# Varying a nanobody against a universal stress protein

The target is a universal stress protein from a Peptococcaceae bacterium.

Target sequence: MFHKILVATDGSENALRAARFALELWRLQPEAKVALIHVYSVTPYTSVPPEAPFLPSLEKFIEEKSRQILDNTAKILQEAGVKVETITAEGEPGRVICDYAKKHGYDHIVIGARGSGLAELLFGSVAEKVVHLASCPVAVVK

Starting nanobody, numbered sequentially: QVQLVESGGGLVQVGGSLRLSCVVSGSVFSMGDIGWYRQAPGKRREMVADIFESGSKVYAGSVKGRFTISRDNAKKTSYLQMNNVKPEDTGVYYCRLDDDNDYWGQGTQVTVSS

Here is the predicted structure of the unmutated complex.
């Protein structure tokens, strides 16, 4: 029985398929609550020395990218009539997804098997970590 | 035993800024995971932001880009910086410590006026 579903997205095709799977779960139980979480990382943007001047346009770029990812993924669910909560997080993706799900009583996590990184592995590092750390069922969608 | 006290609420104009504080005191020596919630009159209490011991931060979509959560572990204090406030931000703001026991503060009123 799915009552509260957390869907992780990085905007990749696997993440979009994960959202479509969550839509199918919702169709079986339309009273279920569905939320989308996107975890952004500042690591690729902080490879410069720590003394480097802060660039305000970097903050805006990260915000706009995160919003675009959430909006594009949410559209799949919203067009089918799902009332979707959107959540943005900063941190290590696997850990923060699991911490948030536990703290807020999510009973299912839905995540793509791989993200936008190297696809040669069976599971991406985020999916592996979520499966390891989660305190609730995890659906890994290929 | 464990007490949470919010402060910094008040009247603020649309587009203005306000900083809320949550001080954790009592028999706990480490600040756990802290959440900020808000409740408008006649509405359910809703999550605004979380900050975990790891430093990870989570925001509701309605406040992303406008609110910033932070913590000072030495002072056992969490801050919620509210920028570019809107009328829908009006409500009572609560902090929560989610441990084996669920601790809440008494709340601080924020009123956004035009």
């Amino acid at each position: 029985m799915f009552h509260k579903i957390l869907v992780a997205t990085d905007g990749s095709e696997n993440a979009l398929r994960a959202a479509r799977f969550a839509l199918e779960l919702w169709r079986l139980q339309p009273e279920a609550k569905v939320a989308l979480i996107h975890v952004y990382s500042v690591t690729p943007y902080t490879s410069v020395p720590p003394e480097a001047p802060f660039l305000p346009s970097l903050e805006k770029f990260i915000e706009e990218k995160s919003r675009q990812i959430l909006d594009n993924t949410a559209k799949i669910l919203q067009e089918a009539g799902v009332k979707v909560e959107t959540i943005t997080a900063e941190g290590e993706p696997g850990r923060v997804i699991c911490d948030y799900a536990k703290k807020h009583g999510y009973d299912h996590i839905v995540i793509g098997a791989r993200g936008s990184g190297l696809a040669e592995l069976l599971f991406g590092s985020v999916a592996e970590k979520v499966v390891h750390l989660a305190s609730c069922p995890v659906a890994v969608v290929k | 035993q464990v007490q949470l006290v919010e402060s910094g609420g008040g009247l603020v104009q649309v587009g203005g800024s306000l900083r809320l504080s949550c001080v954790v005191s009592g028999s706990v020596f480490s600040m756990g995971d802290i959440g900020w919630y808000r409740q408008a009159p006649g509405k359910r209490r809703e999550m605004v932001a979380d900050i975990f011991e790891s430093g990870s931060k989570v925001y509701a979509g309605s406040v992303k880009g406008r609110f910033t959560i932070s913590r000072d572990n030495a002072k056992k204090t969490s801050y919620l910086q509210m920028n570019n406030v809107k009328p829908e931000d009006t409500g009572v703001y609560y902090c929560r410590l989610d441990d084996d026991n669920d601790y809440w503060g008494q709340g601080t009123q924020v009123t956004v006026s035009s």

All structures and binding outcomes here are computer predictions, not measurements.

## CDR1 and CDR2 opposite the target's helices

With D50Y, the binder's predicted association with the target deteriorates. Asp50, in CDR2, forms a salt bridge with target Lys103 and a hydrogen bond with His104, whereas tyrosine only rests against His104. The binder's Asp33 and Asp98 take over the pairing with the lysine, but its Phe52 leaves Lys103 and its Ser56 leaves target Val96. The bulky, neutral ring may unsettle CDR2. The starting design remains the incumbent, the best so far.

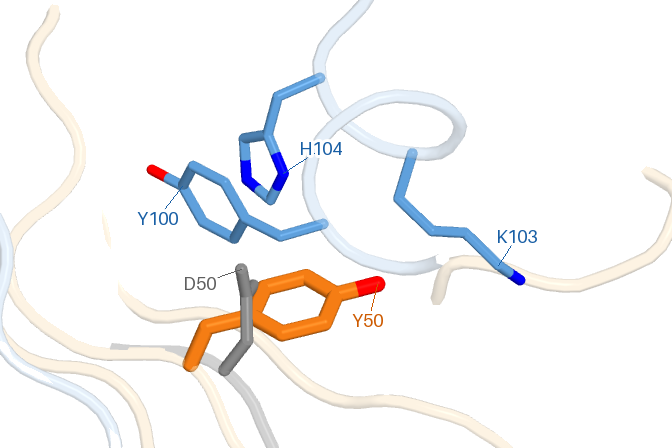
D50Y beside target Tyr100, Lys103 and His104, with the old side chain gray, the new one orange and target residues blue. In every panel, a dashed line is a polar contact in that particular model; the text follows the consensus of the predictions, so the two can differ.

Carrying V28I, the binder is predicted to bind about as before. Neither side chain at this CDR1 position makes lasting contact with the target. A salt bridge appears between binder Lys64 and target Glu63 without evident benefit, and Val28 stays.

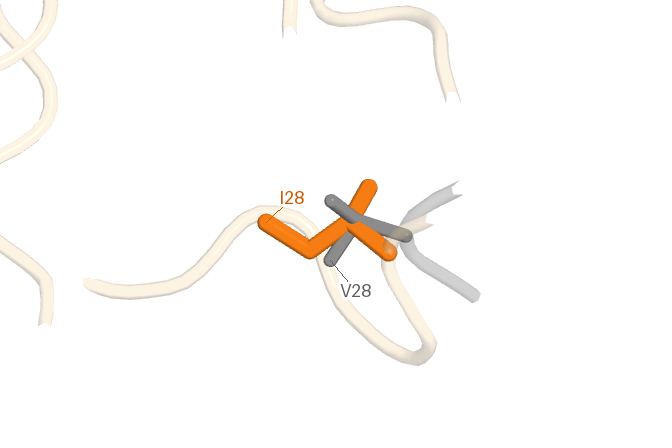
V28I, with no target residue near enough to draw.

The next step introduces S56V, and the predicted grip loosens greatly. Ser56, in CDR2, lies against target Val96. A hydrophobic partner might seem suitable, yet with valine the binder has no reliably modelled placement. The branched side chain may need more room than exists, and it is discarded.

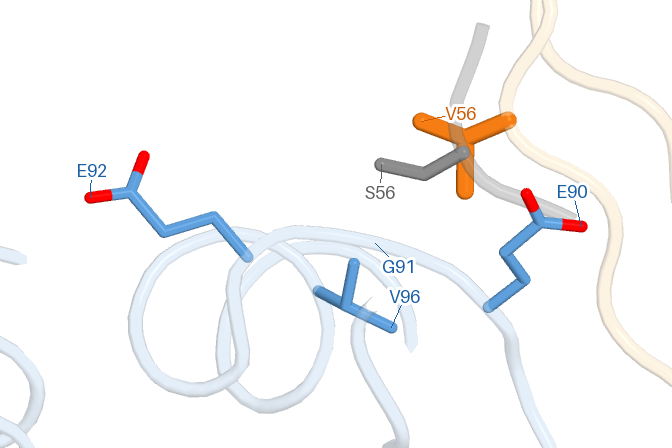
S56V with target Glu90, Gly91, Glu92 and Val96.

With S56G, the predicted association holds. Glycine only grazes target Glu90 and Val96, while binder Phe52 reaches Val96 and binder Ser54 meets target Arg95 and hydrogen-bonds to Asp99. The serine hydroxyl appears dispensable, but removing it brings no advantage, so Ser56 stays.

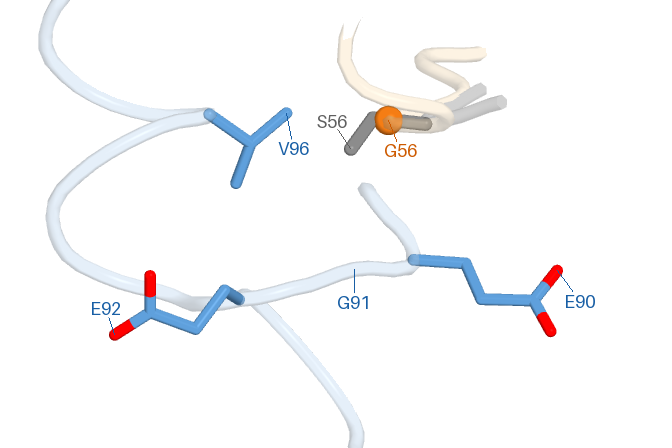
S56G with target Glu90, Gly91, Glu92 and Val96.

Given S56K, the binder is expected to bind far less readily, and is set aside. Lysine might complement the nearby target Glu90 and Glu92, but no dependable complex emerges. With glycine tolerated and both valine and lysine disfavored, size is the likeliest constraint.

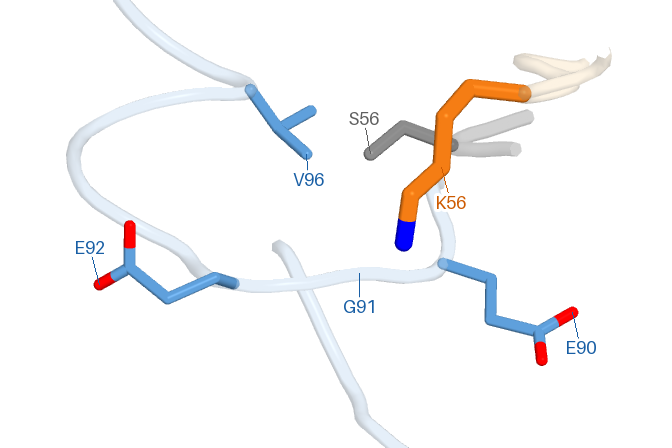
S56K with target Glu90, Gly91, Glu92 and Val96.

The binder is altered by V58A, and its predicted grip tightens. Val58, in CDR2, touches target Ala89 and Tyr100, while alanine keeps only Tyr100. Binder Phe52 gains contact with target Val96, and binder Asp50 loses its salt bridge to Lys103. The smaller side chain may let CDR2 settle more comfortably against the helix. This design becomes the incumbent.

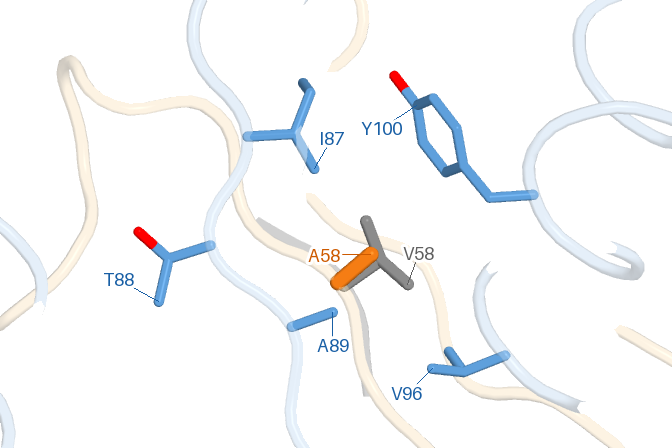
V58A with target Ile87, Thr88, Ala89, Val96 and Tyr100.

With M31L, the computed association is essentially unchanged. Neither methionine nor leucine at this CDR1 position engages the target consistently. The bridge from binder Asp50 to target Lys103 returns to no apparent effect, and the substitution is not kept.

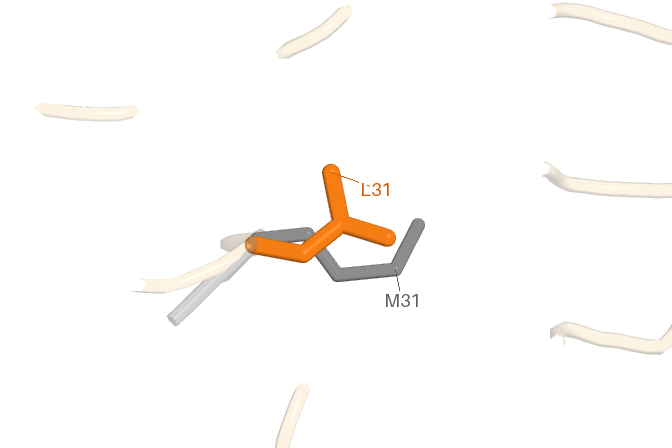
M31L, with no target residue near enough to draw.

Bearing D50Q, the binder is predicted to bind far less readily. Glutamine keeps the hydrogen bond to target His104 but gives up contact with Lys103, which the binder's Asp33 and Asp98 engage instead. Binder Phe52 and Ser56 both leave target Val96. As with tyrosine, a larger, uncharged residue seems to disturb the seating of CDR2, so Asp50 stays.

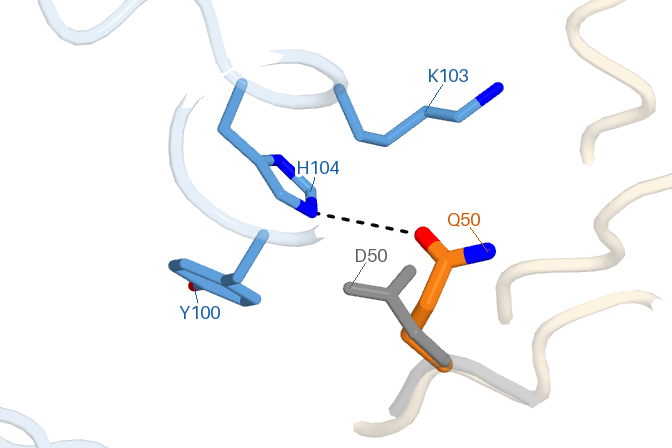
D50Q with target Tyr100, Lys103 and His104.

## The target's strand and neighboring loop

This step makes Y59S, which loosens the modelled grip and is dropped. Both residues at this CDR2 position form a backbone hydrogen bond with target Thr88, so the contacts do not explain the loss. The aromatic ring may help support the binder's own strand.

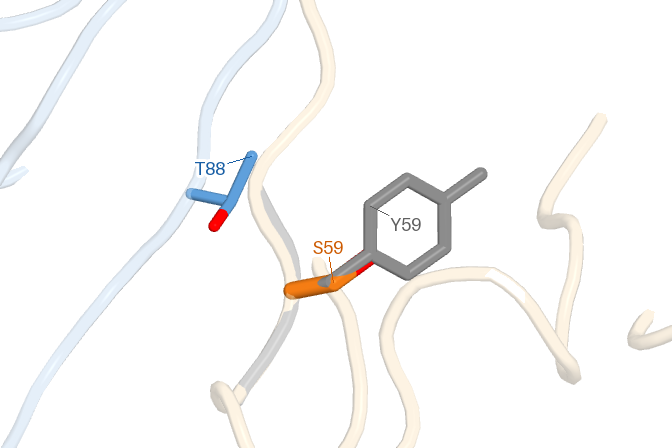
Y59S beside target Thr88.

With S56K, now on the Ala58 incumbent, the predicted association again deteriorates sharply. Serine's contact with target Val96 gives way to a complex too uncertain to interpret. Trimming position 58 apparently makes no room for lysine at 56, and the incumbent stands.

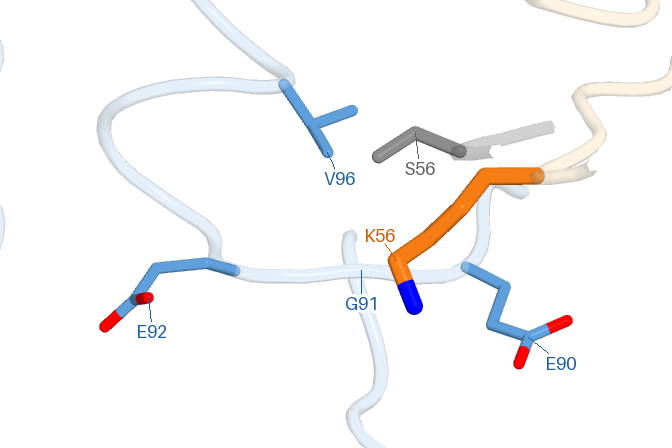
S56K with target Glu90, Gly91, Glu92 and Val96.

## Around target Lys103

Carrying D33S, the binder is expected to bind much as before. Asp33, in CDR1, only brushes target Lys103. Serine hydrogen-bonds to it, and binder Asp50 regains its salt bridge. These gains may simply offset the lost negative charge, and Asp33 is retained.

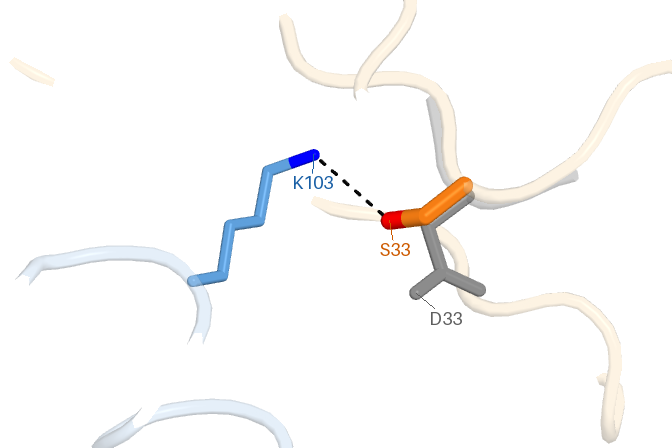
D33S beside target Lys103.

The binder is altered by R96E, and its computed grip tightens. Arg96, in CDR3, holds a positive charge close to target Lys103, whereas glutamate forms a salt bridge with that lysine. Turning repulsion into attraction plausibly accounts for the gain. Glu96 joins Ala58 in the incumbent.

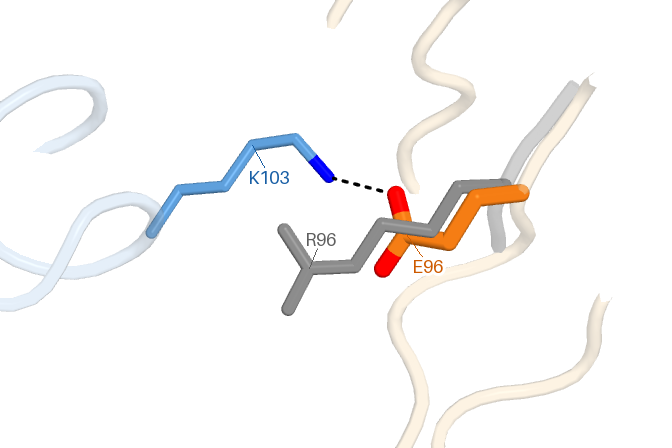
R96E beside target Lys103.

## Along CDR2 and the flanking loops

With Y59F, the predicted association holds. The backbone hydrogen bond to target Thr88 persists. Set beside the serine result, this suggests that the ring matters and its hydroxyl does not. The incumbent keeps tyrosine.

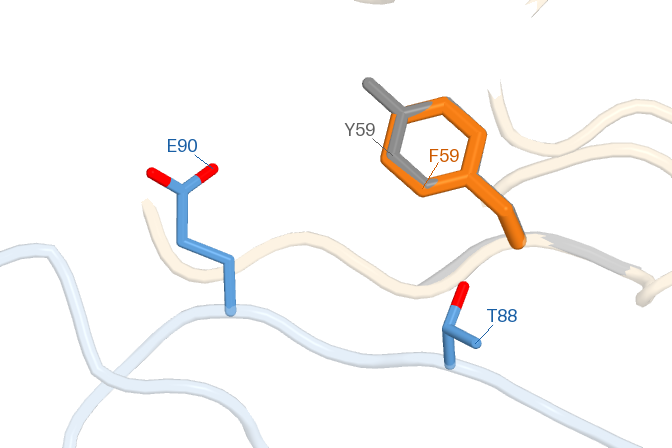
Y59F with target Thr88 and Glu90.

Given F52N, the binder is predicted to bind far less readily. Phe52, in CDR2, spreads across target Val96, Asp99, Tyr100 and Lys103, and with asparagine no trustworthy arrangement is found. A small polar amide probably cannot replace the ring's broad nonpolar surface, so Phe52 stays.

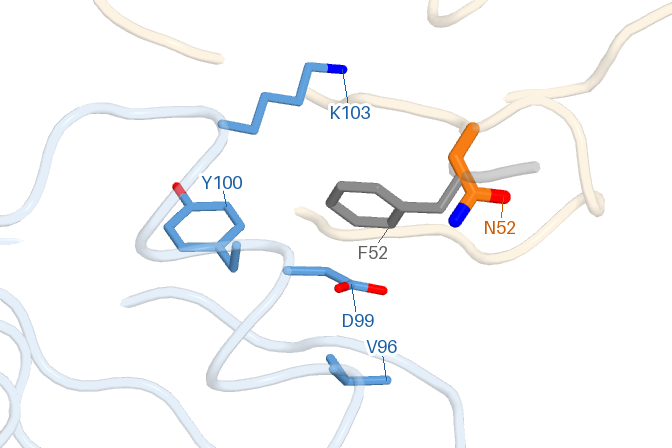
F52N with target Val96, Asp99, Tyr100 and Lys103.

This step combines M31R, S54N and Y59F, and the predicted grip tightens. Binder Arg31, like methionine, has no persistent target partner. In CDR2, Asn54 skims target Arg95 and Asp99, where serine skimmed only Asp99, and Phe59 keeps the backbone bond to Thr88. These small differences do not explain the gain. Y59F alone made little difference, and the others were not tried singly, so none can take the credit. All three enter the incumbent.

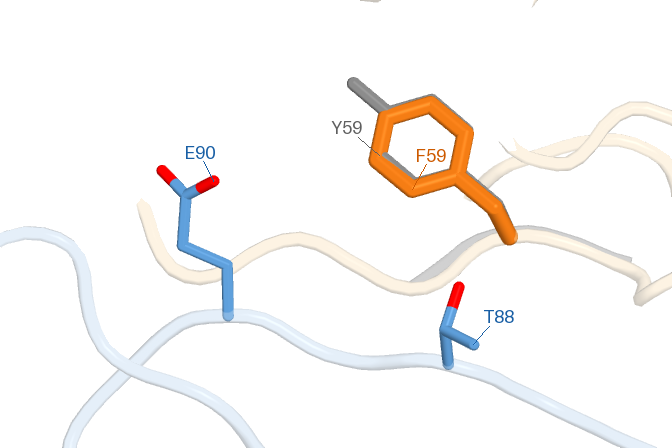
Y59F with target Thr88 and Glu90.

With S56R, K57D and F59Y together, the predicted association deteriorates severely, leaving no credible model of the complex. In the incumbent, binder Ser56 touches target Val96, Lys57 lies against and backbone-bonds to Glu90, and Phe59 backbone-bonds to Thr88. Arginine may be too large, and aspartate may repel Glu90, but their effects cannot be separated. Tyr59 was tolerated earlier. None is adopted.

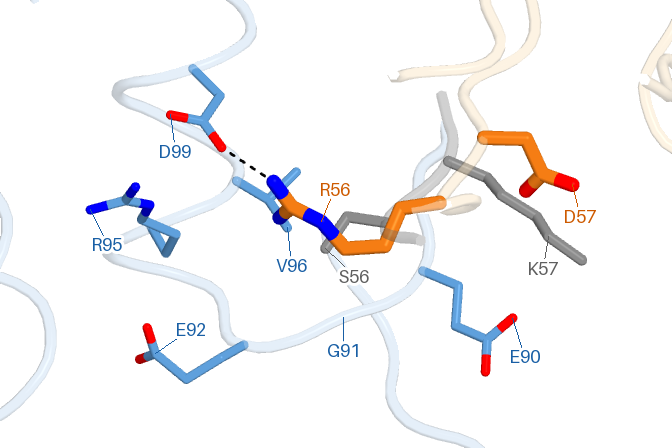
S56R and K57D with target Glu90, Gly91, Glu92, Arg95, Val96 and Asp99.

Bearing D98N, the binder is expected to bind about as readily as the incumbent. Either side chain at this CDR3 position sits just within reach of target Lys103, and binder Asp50 recovers its salt bridge. This peripheral charge seems optional, though Asp98 is left in place.

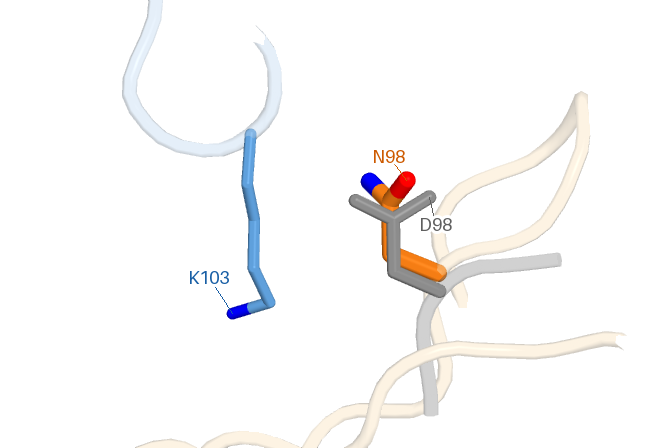
D98N beside target Lys103.

The binder is altered by S56Y, A58Y and F59G, and its predicted grip loosens drastically. The old residues meet target Val96, Tyr100 and Thr88, respectively, while the new ones yield no convincing complex. Large rings now occupy positions that seem to prefer small residues, and the ring at 59 is gone. Any of these could contribute, and the incumbent stands.

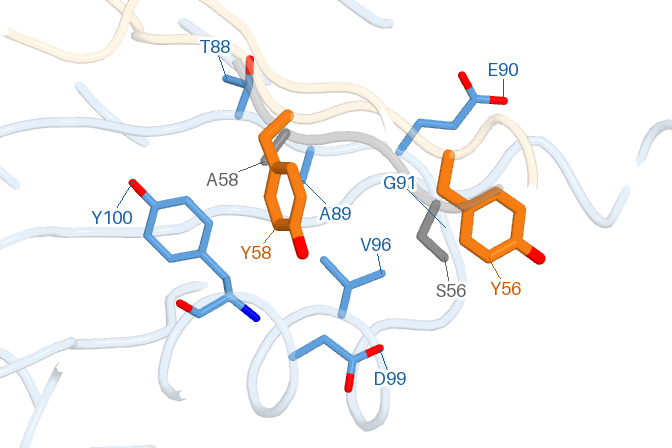
A58Y and S56Y with target Thr88, Ala89, Glu90, Gly91, Val96, Asp99 and Tyr100.

## What this target wants from a binder

The best design carries M31R, S54N, V58A, Y59F and R96E. Its interface is confidently modelled, and it is predicted to bind far better than the starting nanobody.

Final sequence: QVQLVESGGGLVQVGGSLRLSCVVSGSVFSRGDIGWYRQAPGKRREMVADIFENGSKAFAGSVKGRFTISRDNAKKTSYLQMNNVKPEDTGVYYCELDDDNDYWGQGTQVTVSS

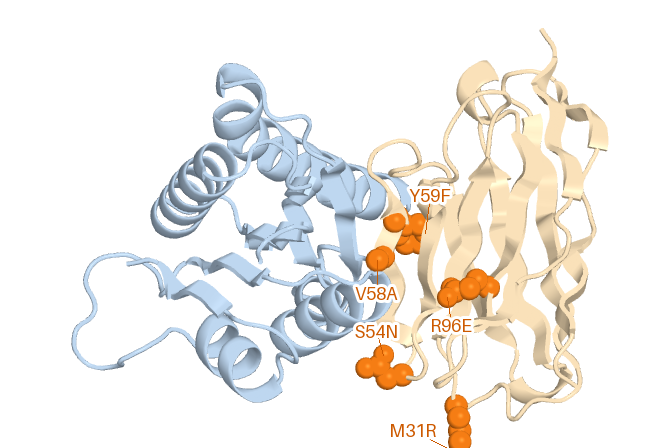
The final complex, with the target pale blue, the binder pale orange and side chains differing from the start as orange spheres.

The predictions favor a binder that pairs with the target's strand while covering the adjacent helix. Binder Lys57, Phe59 and Gly61 make backbone hydrogen bonds to target Glu90, Thr88 and Thr86. On the helix, binder Phe52 covers the patch from Val96 to Lys103, while framework Tyr37 and Met47 rest against His104.

The favored side chains are phenylalanine at binder position 52, an aromatic ring at 59, serine or glycine at 56, and alanine over valine at 58. Near target Lys103, the predictions prefer aspartate at 50, which also hydrogen-bonds to His104, and glutamate at 96. An extra salt bridge or hydrogen bond does not by itself ensure a predicted gain.

They argue against anything larger than serine at 56, larger neutral residues at 50, a positive charge facing Lys103, and replacing the rings at 52 or 59 with small polar side chains.